The surface that the binder covers on RraB, a ribonuclease E inhibitor from Actinomycetes, is built mostly of strands, bordered by helices and loops. It presents acidic side chains alongside tyrosines and small hydrophobic residues.

The target sequence: MGLFSRRPKQPTPVIAPTGHAGDDALLVQIASRSDLETPRHWLHYIYVPDEPRARSVAQVVTAAGWELQAVDVSAGGGPEWVVVVERHGAVTSSYAVHEARLFFEGVAATHDGEYDGWEASL

The starting binder, a nanobody: QVQLQESGGGLVQPGGSLRLSCAASGDISGARRMGWYRQSPGKQRELVATITRGGATVHVYSVKGRFTISRENAKNAWYLQMNSLKPEDTGVYYCHAIRGSRIFSWGQGTQVTVSS

Predicted complex (target, then binder):
Amino acid sequence: MGLFSRRPKQPTPVIAPTGHAGDDALLVQIASRSDLETPRHWLHYIYVPDEPRARSVAQVVTAAGWELQAVDVSAGGGPEWVVVVERHGAVTSSYAVHEARLFFEGVAATHDGEYDGWEASL
Amino acid sequence: QVQLQESGGGLVQPGGSLRLSCAASGDISGARRMGWYRQSPGKQRELVATITRGGATVHVYSVKGRFTISRENAKNAWYLQMNSLKPEDTGVYYCHAIRGSRIFSWGQGTQVTVSS
């Protein structure tokens, strides 16, 4: 992963592969600015076509121990719904990211939805 | 080839307000989330707020109730309204646009300084 931004040049961090190239690239970017072992705020985004599916996703993810941040419809007027979930104090290791992706992709697939990835703070 | 440009930073007294803007040039039509990070001196860059294409917003606890993220899709722009500013909000603020795990770009940063 190259650093093409105007940030100070740093060695490319070595991370264990997650099996997902996009997640690997995101972890490298985070690791260039922070220790991956540092607990952080971690958010996930799941899109589904309607409210009943969004409410069902919300029930599934909260039963699995995720905090519900939002269940909302697109402000741009489409029928799409988004479920945003979070954890505070999470360690976003390669293993944790891999496991979360498997879980959220599975939840999305059973609700005709799409897992749109994650973000994390310090 | 996407470029993001922040503006609206500055020096303000505690309790004051600033409105940051992020304008995108190039194609960000694939992005589903837009947001703001900040970096204080000697500290790592941290998440401040995000907004999804669906309109859902997230604000970190330290800014909740004081900062509001918003977007203007017609202008490829998003904003951070910062009210009740505190010295601890001092830092360089960066905008970003992302889909899935793909970051389209980061901005160059705009300095916010809150000083009594």

Residues are numbered sequentially along each chain, not by an antibody scheme. Nothing here is measured in a lab: the structures are predicted, and every effect is judged from those computed models. Each round makes substitutions in the incumbent, the best design so far, and is compared with it.

Round 1 changes A to V at position 56 in CDR2 and R to E at position 102 in CDR3. There is reason to expect that the pair makes binding weaker. The binder's A56 only grazes target A70, D72 and V82, and valine likewise just brushes A70 and V84. Position 102 has no steady contact with either charge. The pose shifts, however, and the binder's S101 loses its hydrogen bond to target R101. The starting design remains the incumbent.

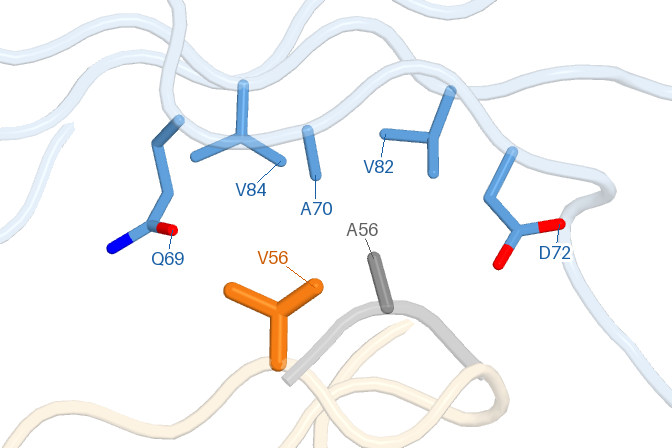
A to V at position 56 near target A70, D72, V82 and V84, with the old side chain gray, the new one orange and target residues blue. The close-ups each come from a single predicted structure, whose polar contacts are dashed; the discussion ignores those that don't recur across predictions.

Round 2 changes I to F at position 98 and S to N at position 101, both in CDR3. Predicted binding suffers, and the model cannot place the variant with confidence. In the incumbent, I98 rests against target E119, while S101 sits against target G22 and L26 and hydrogen-bonds to D23 and R101. A phenyl ring may be a poor neighbour for the glutamate, though the asparagine could share the blame.

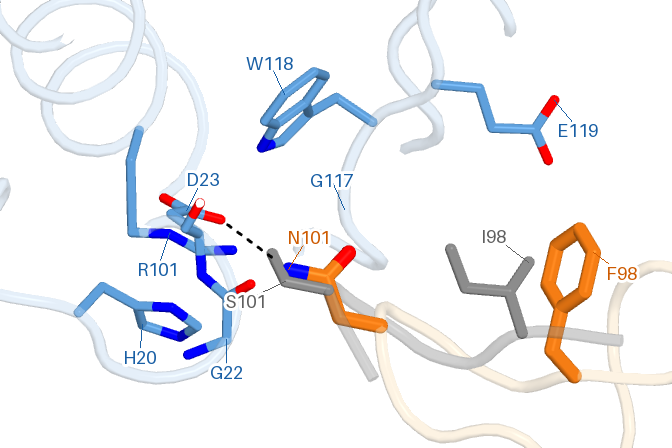
I to F at position 98 and S to N at position 101, with target G22, D23, R101 and E119.

Round 3 changes R to N at position 32 in CDR1 and R to L at position 99 in CDR3. Predicted affinity goes down sharply, and no reliable pose emerges. The binder's R32 lies against target Y47 and forms salt bridges with E80, E114 and D116, while its R99 also pairs with E114 and D116. Both replacements are shorter and neutral, which probably leaves this acidic cluster without partners.

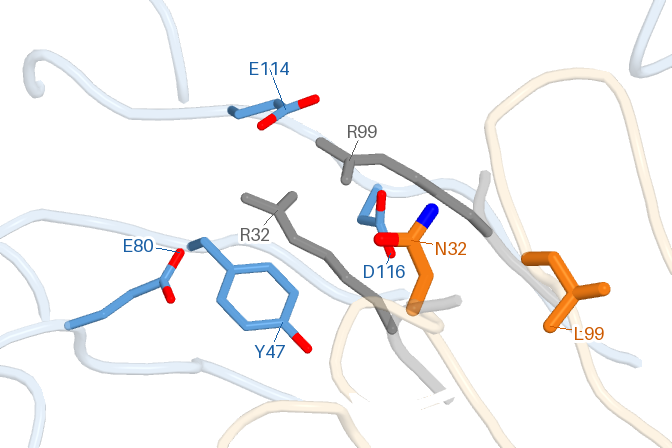
R to N at position 32 and R to L at position 99, overlaid on the incumbent's pose with target Y47, E80, E114 and D116.

Round 4 changes R to M at position 33 in CDR1 and T to N at position 50 in CDR2. The pair is expected to make binding much weaker, and the variant's placement is uncertain. The binder's R33 leans on target Y45, forms salt bridges with D116 and E119, and hydrogen-bonds to the D116 backbone. Methionine keeps a long, flexible chain but has no charge or donor group. The hydrogen bond from the binder's T50 to target Y45 is also at risk.

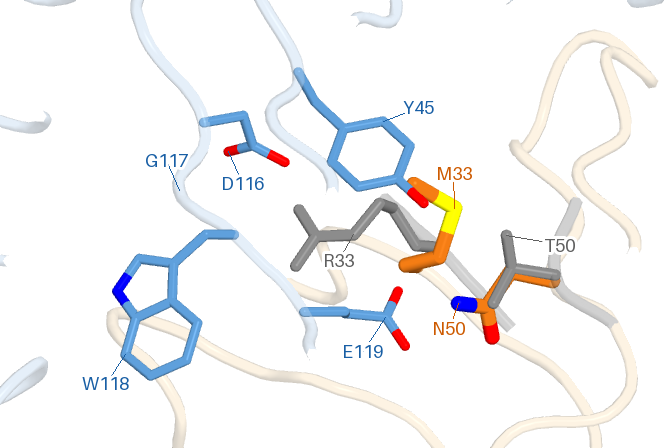
R to M at position 33 and T to N at position 50, overlaid on the incumbent's pose with target Y45, D116 and E119.

Round 5 changes R to V at position 53 and V to W at position 58, both in CDR2. Modelled binding suffers badly, with no trustworthy pose. The binder's R53 only skims target S74, whereas V58 makes a hydrophobic contact with target L43. Tryptophan may be too large for that spot, although the lost positive charge could also matter on an acidic surface.

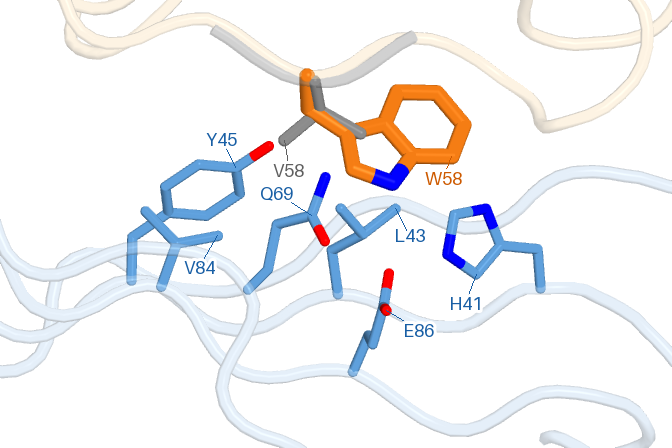
V to W at position 58, overlaid on the incumbent's pose with target H41, L43, Y45 and V84.

Round 6 changes T to D at position 52, also in CDR2, and V to D at position 58. Predicted affinity falls steeply, and the model finds no convincing arrangement. The original side chains rest on target Y45 and L43, respectively. Carboxylates are costly to bury against such residues, and the nearby target acids would likely repel them.

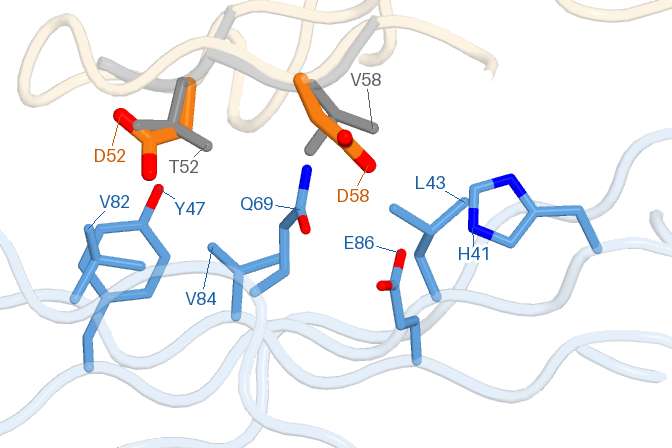
T to D at position 52 and V to D at position 58, overlaid on the incumbent's pose with target L43, Y47, V82 and V84.

Round 7 changes G to S at position 54 in CDR2 and R to Y at position 99. There is reason to expect far weaker binding, and the pose is unresolved. The binder's G54 shares a backbone hydrogen bond with target S74, which serine could in principle keep. Tyrosine cannot reproduce the salt bridges from R99 to target E114 and D116, so it is the likelier culprit.

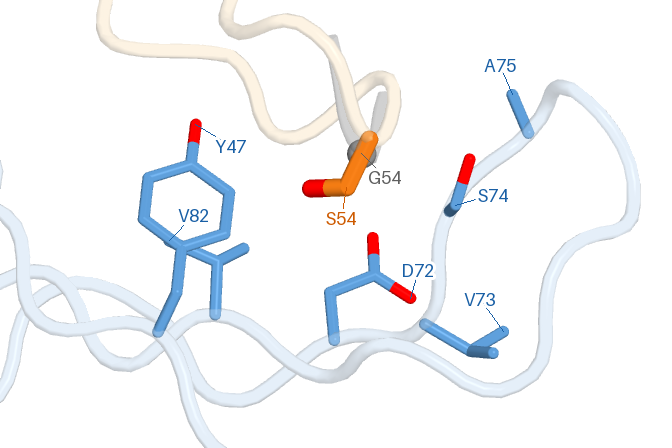
G to S at position 54, overlaid on the incumbent's pose with target D72, V73, S74 and A75.

Round 8 changes R to Q at position 33 and T to I at position 52. Computed binding suffers heavily, and the variant has no dependable placement. Glutamine can donate hydrogen bonds but lacks the charge that pairs the binder's R33 with target D116 and E119. Isoleucine also adds bulk and removes a hydroxyl where T52 meets target Y45.

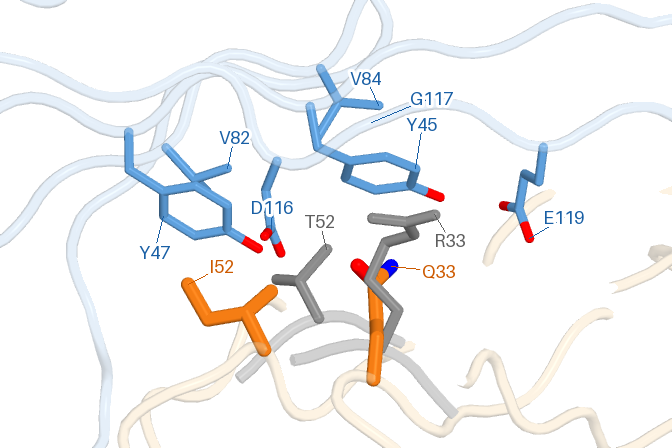
R to Q at position 33 and T to I at position 52, with target Y45, Y47, D116 and E119.

Round 9 changes I to K at position 98 and S to D at position 101. Predicted affinity goes up. Where isoleucine merely rested against target E119, lysine forms a salt bridge with it. The binder's D101 gives up the serine's hydrogen bonds and only grazes target H20 and G22. The pose shifts, bringing framework K43 and E46 against the target's R33, while the binder's R45 no longer sits near that like charge. The new salt bridge is a plausible source of the gain, though its effect is not isolated. Both substitutions are carried forward in the new incumbent.

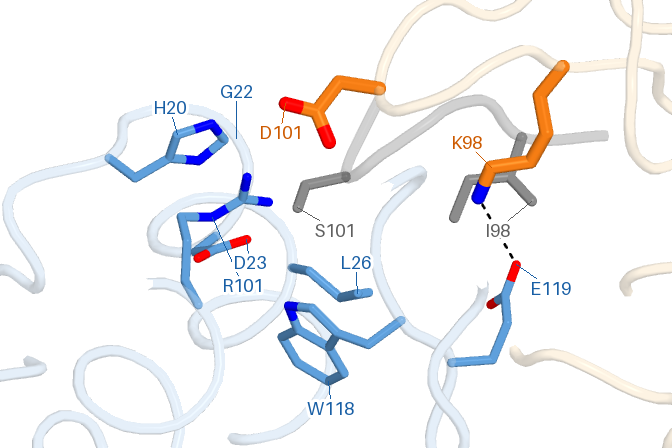
I to K at position 98 and S to D at position 101, with target H20, G22, D23 and E119.

Round 10 changes R to F at position 33 and R to Y at position 99. The pair is expected to weaken binding greatly, and no credible pose is found. In this incumbent, the binder's R33 still bridges target D116 and E119, and R99 pairs with E114. Aromatic rings offer surface for packing but no charge, and the added K98 apparently cannot compensate.

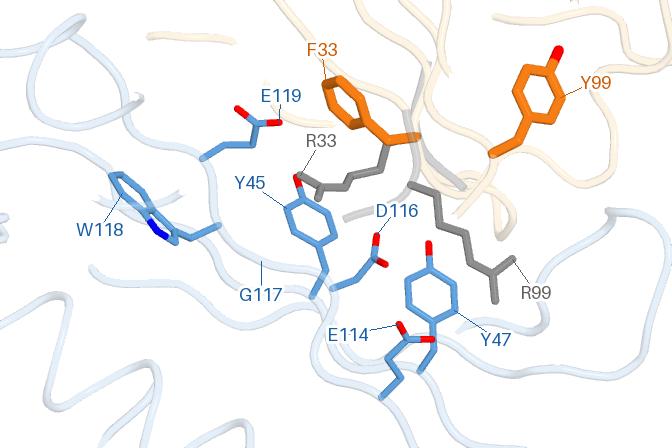
R to F at position 33 and R to Y at position 99, overlaid on the incumbent's pose with target Y45, E114, D116 and E119.

Round 11 changes A to G at position 56 and D to G at position 101. Predicted binding suffers severely, with the pose left in doubt. The binder's A56 only brushes target Q69, A70, D72 and V84, and D101 is just as lightly engaged, so the contacts do not explain the drop. Glycine may make the loops too flexible.

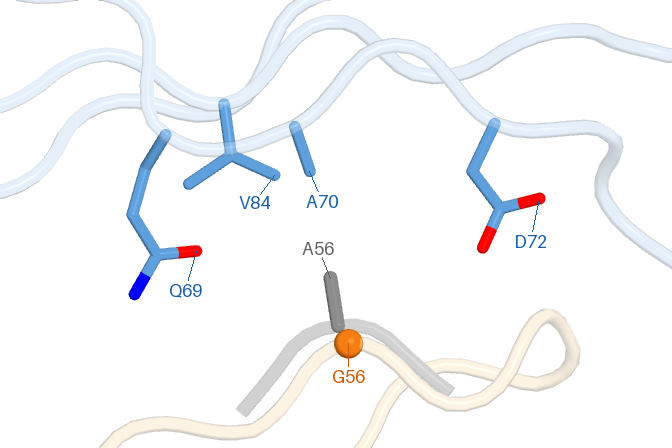
A to G at position 56, with target Q69, A70, D72 and V84.

Round 12 changes G to S at position 30 in CDR1 and G to S at position 54. Predicted affinity rises. Position 30 has no steady contact before or after. The binder's G54, which by now only skims target residues 72 to 75, becomes a serine that sits against D72. Framework Y61 gains packing and a backbone hydrogen bond with target L122, while the binder's E46 leaves L122 and its R32 loses a backbone hydrogen bond to target Y47. Serine may fill a small gap or steady a loop, and its acceptance at position 54 adds to the suspicion on tyrosine in round 7. Both serines join the incumbent.

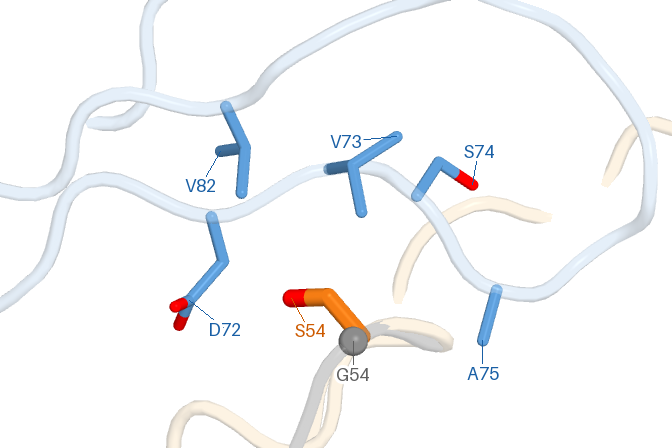
G to S at position 54, with target D72, V73, S74 and A75.

Round 13 changes R to K at position 53 and T to A at position 57 in CDR2. There is reason to expect weaker binding. The incumbent's R53 rests on target G76, whereas lysine only brushes S74 and A75. The backbone hydrogen bond between the binder's T57 and target Q69 fades to a glancing contact, and the binder's Y61 loses its hold on target L122. The charge is unchanged, so a looser fit of CDR2 seems the better explanation.

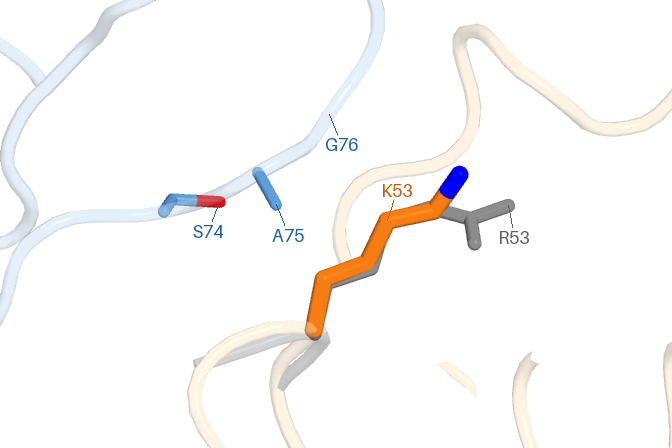
R to K at position 53, with target S74, A75 and G76.

Round 14 changes R to S at position 53 and R to K at position 99. Modelled binding suffers greatly, and the variant cannot be placed reliably. Serine is probably too short to reach target G76. Lysine keeps the charge facing target E114 but lacks arginine's broad, planar hydrogen-bonding group. Either loss could account for the result.

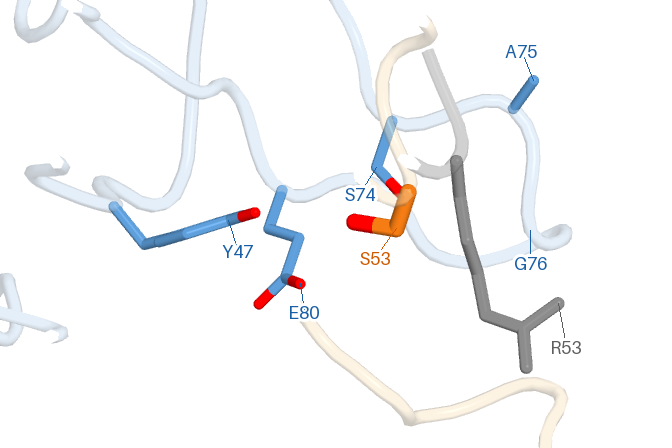
R to S at position 53, overlaid on the incumbent's pose with target S74, A75, G76 and E80.

Round 15 changes R to Q at position 33 and D to N at position 101. Predicted affinity goes down, and the binder adopts a different pose. Its Q33 still lies against target Y45 and hydrogen-bonds to Y47 and D116, but the salt bridges to D116 and E119 are gone. The incumbent's D101 hydrogen-bonds to target H20 while sitting near the like charge of D23. Asparagine instead rests on target G22 and L26 and hydrogen-bonds to D23 and the W118 backbone. These neutral contacts appear not to repay the lost charge pairing.

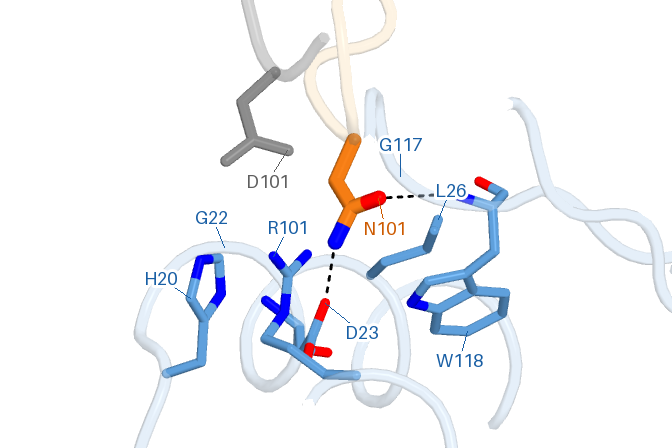
D to N at position 101, with target H20, G22, D23, L26 and W118.

Round 16 changes G to S at position 100 in CDR3 and R to E at position 102. The pair is expected to make binding far weaker, and no firm pose emerges. The backbone of the binder's G100 hydrogen-bonds to target D116, and a side chain may crowd that close approach. R102 has no steady contact, but reversing its charge near an acidic surface may be unfavourable, as round 1 also suggests.

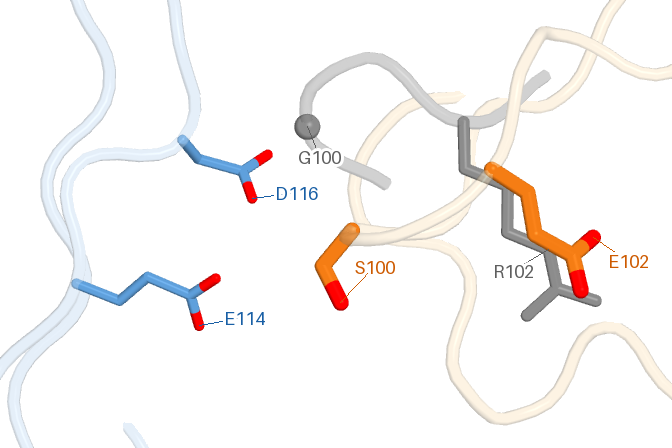
G to S at position 100 and R to E at position 102, overlaid on the incumbent's pose with target E114 and D116.

Round 17 changes R to L at position 33 and D to Y at position 101. Predicted binding suffers sharply, and the placement is uncertain. Leucine could lie against target Y45 but cannot pair with D116 or E119. Tyrosine relieves the repulsion from target D23, yet puts a bulky ring where aspartate hydrogen-bonds to H20.

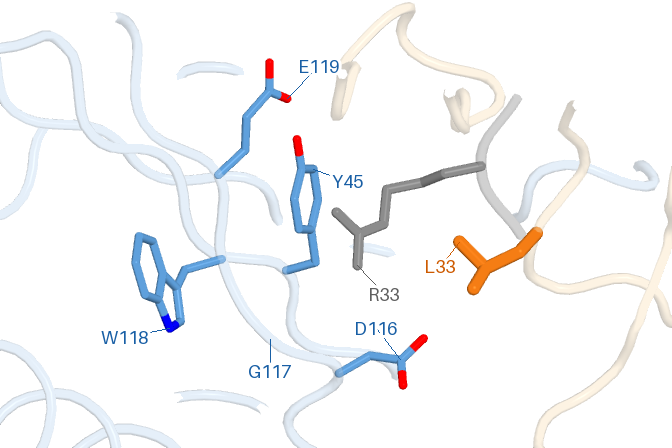
R to L at position 33, overlaid on the incumbent's pose with target Y45, D116 and E119.

The best design overall is the incumbent from round 12, carrying S30, S54, K98 and D101. It is predicted to bind far better than the starting design, although its modelled interface is only moderately confident.

Its sequence: QVQLQESGGGLVQPGGSLRLSCAASGDISSARRMGWYRQSPGKQRELVATITRSGATVHVYSVKGRFTISRENAKNAWYLQMNSLKPEDTGVYYCHAKRGDRIFSWGQGTQVTVSS

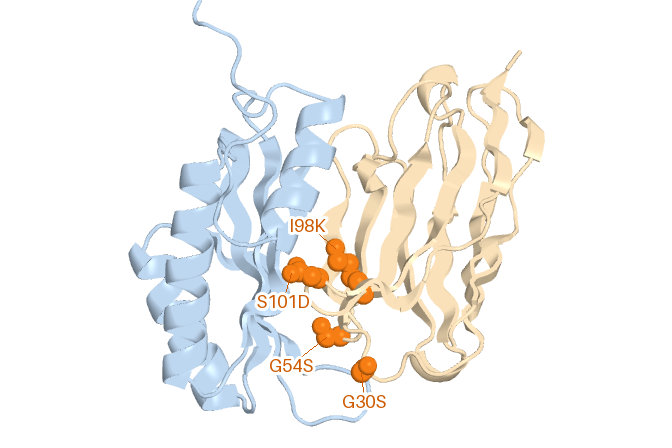
The whole final complex, with the target pale blue, the binder pale orange and the side chains that differ from the start as orange spheres.

Above all, the predictions favor positive charge facing the target's acids. The binder's R32 serves E80, E114 and D116, its R33 serves D116 and E119, its K98 serves E119, and its R99 serves E114. Every variant that replaces one of these arginines fares worse, even with lysine at position 99, though each also carries a second substitution.

Around that core, the predictions favor compact, uncharged binder residues: T52 on target Y45, V58 on L43, S54 on D72 and G100 beside D116. They also favor keeping R53 against target G76, T57 at Q69, and framework Y61 against H41, H88 and L122. Position 101 is less settled, since the aspartate arrives together with K98 and still sits near target D23. The changes to avoid, by these paired comparisons, are loss of the central positive charges, acids at positions 52, 58 or 102, large rings at 58, 98 or 101, and new glycines at 56 and 101.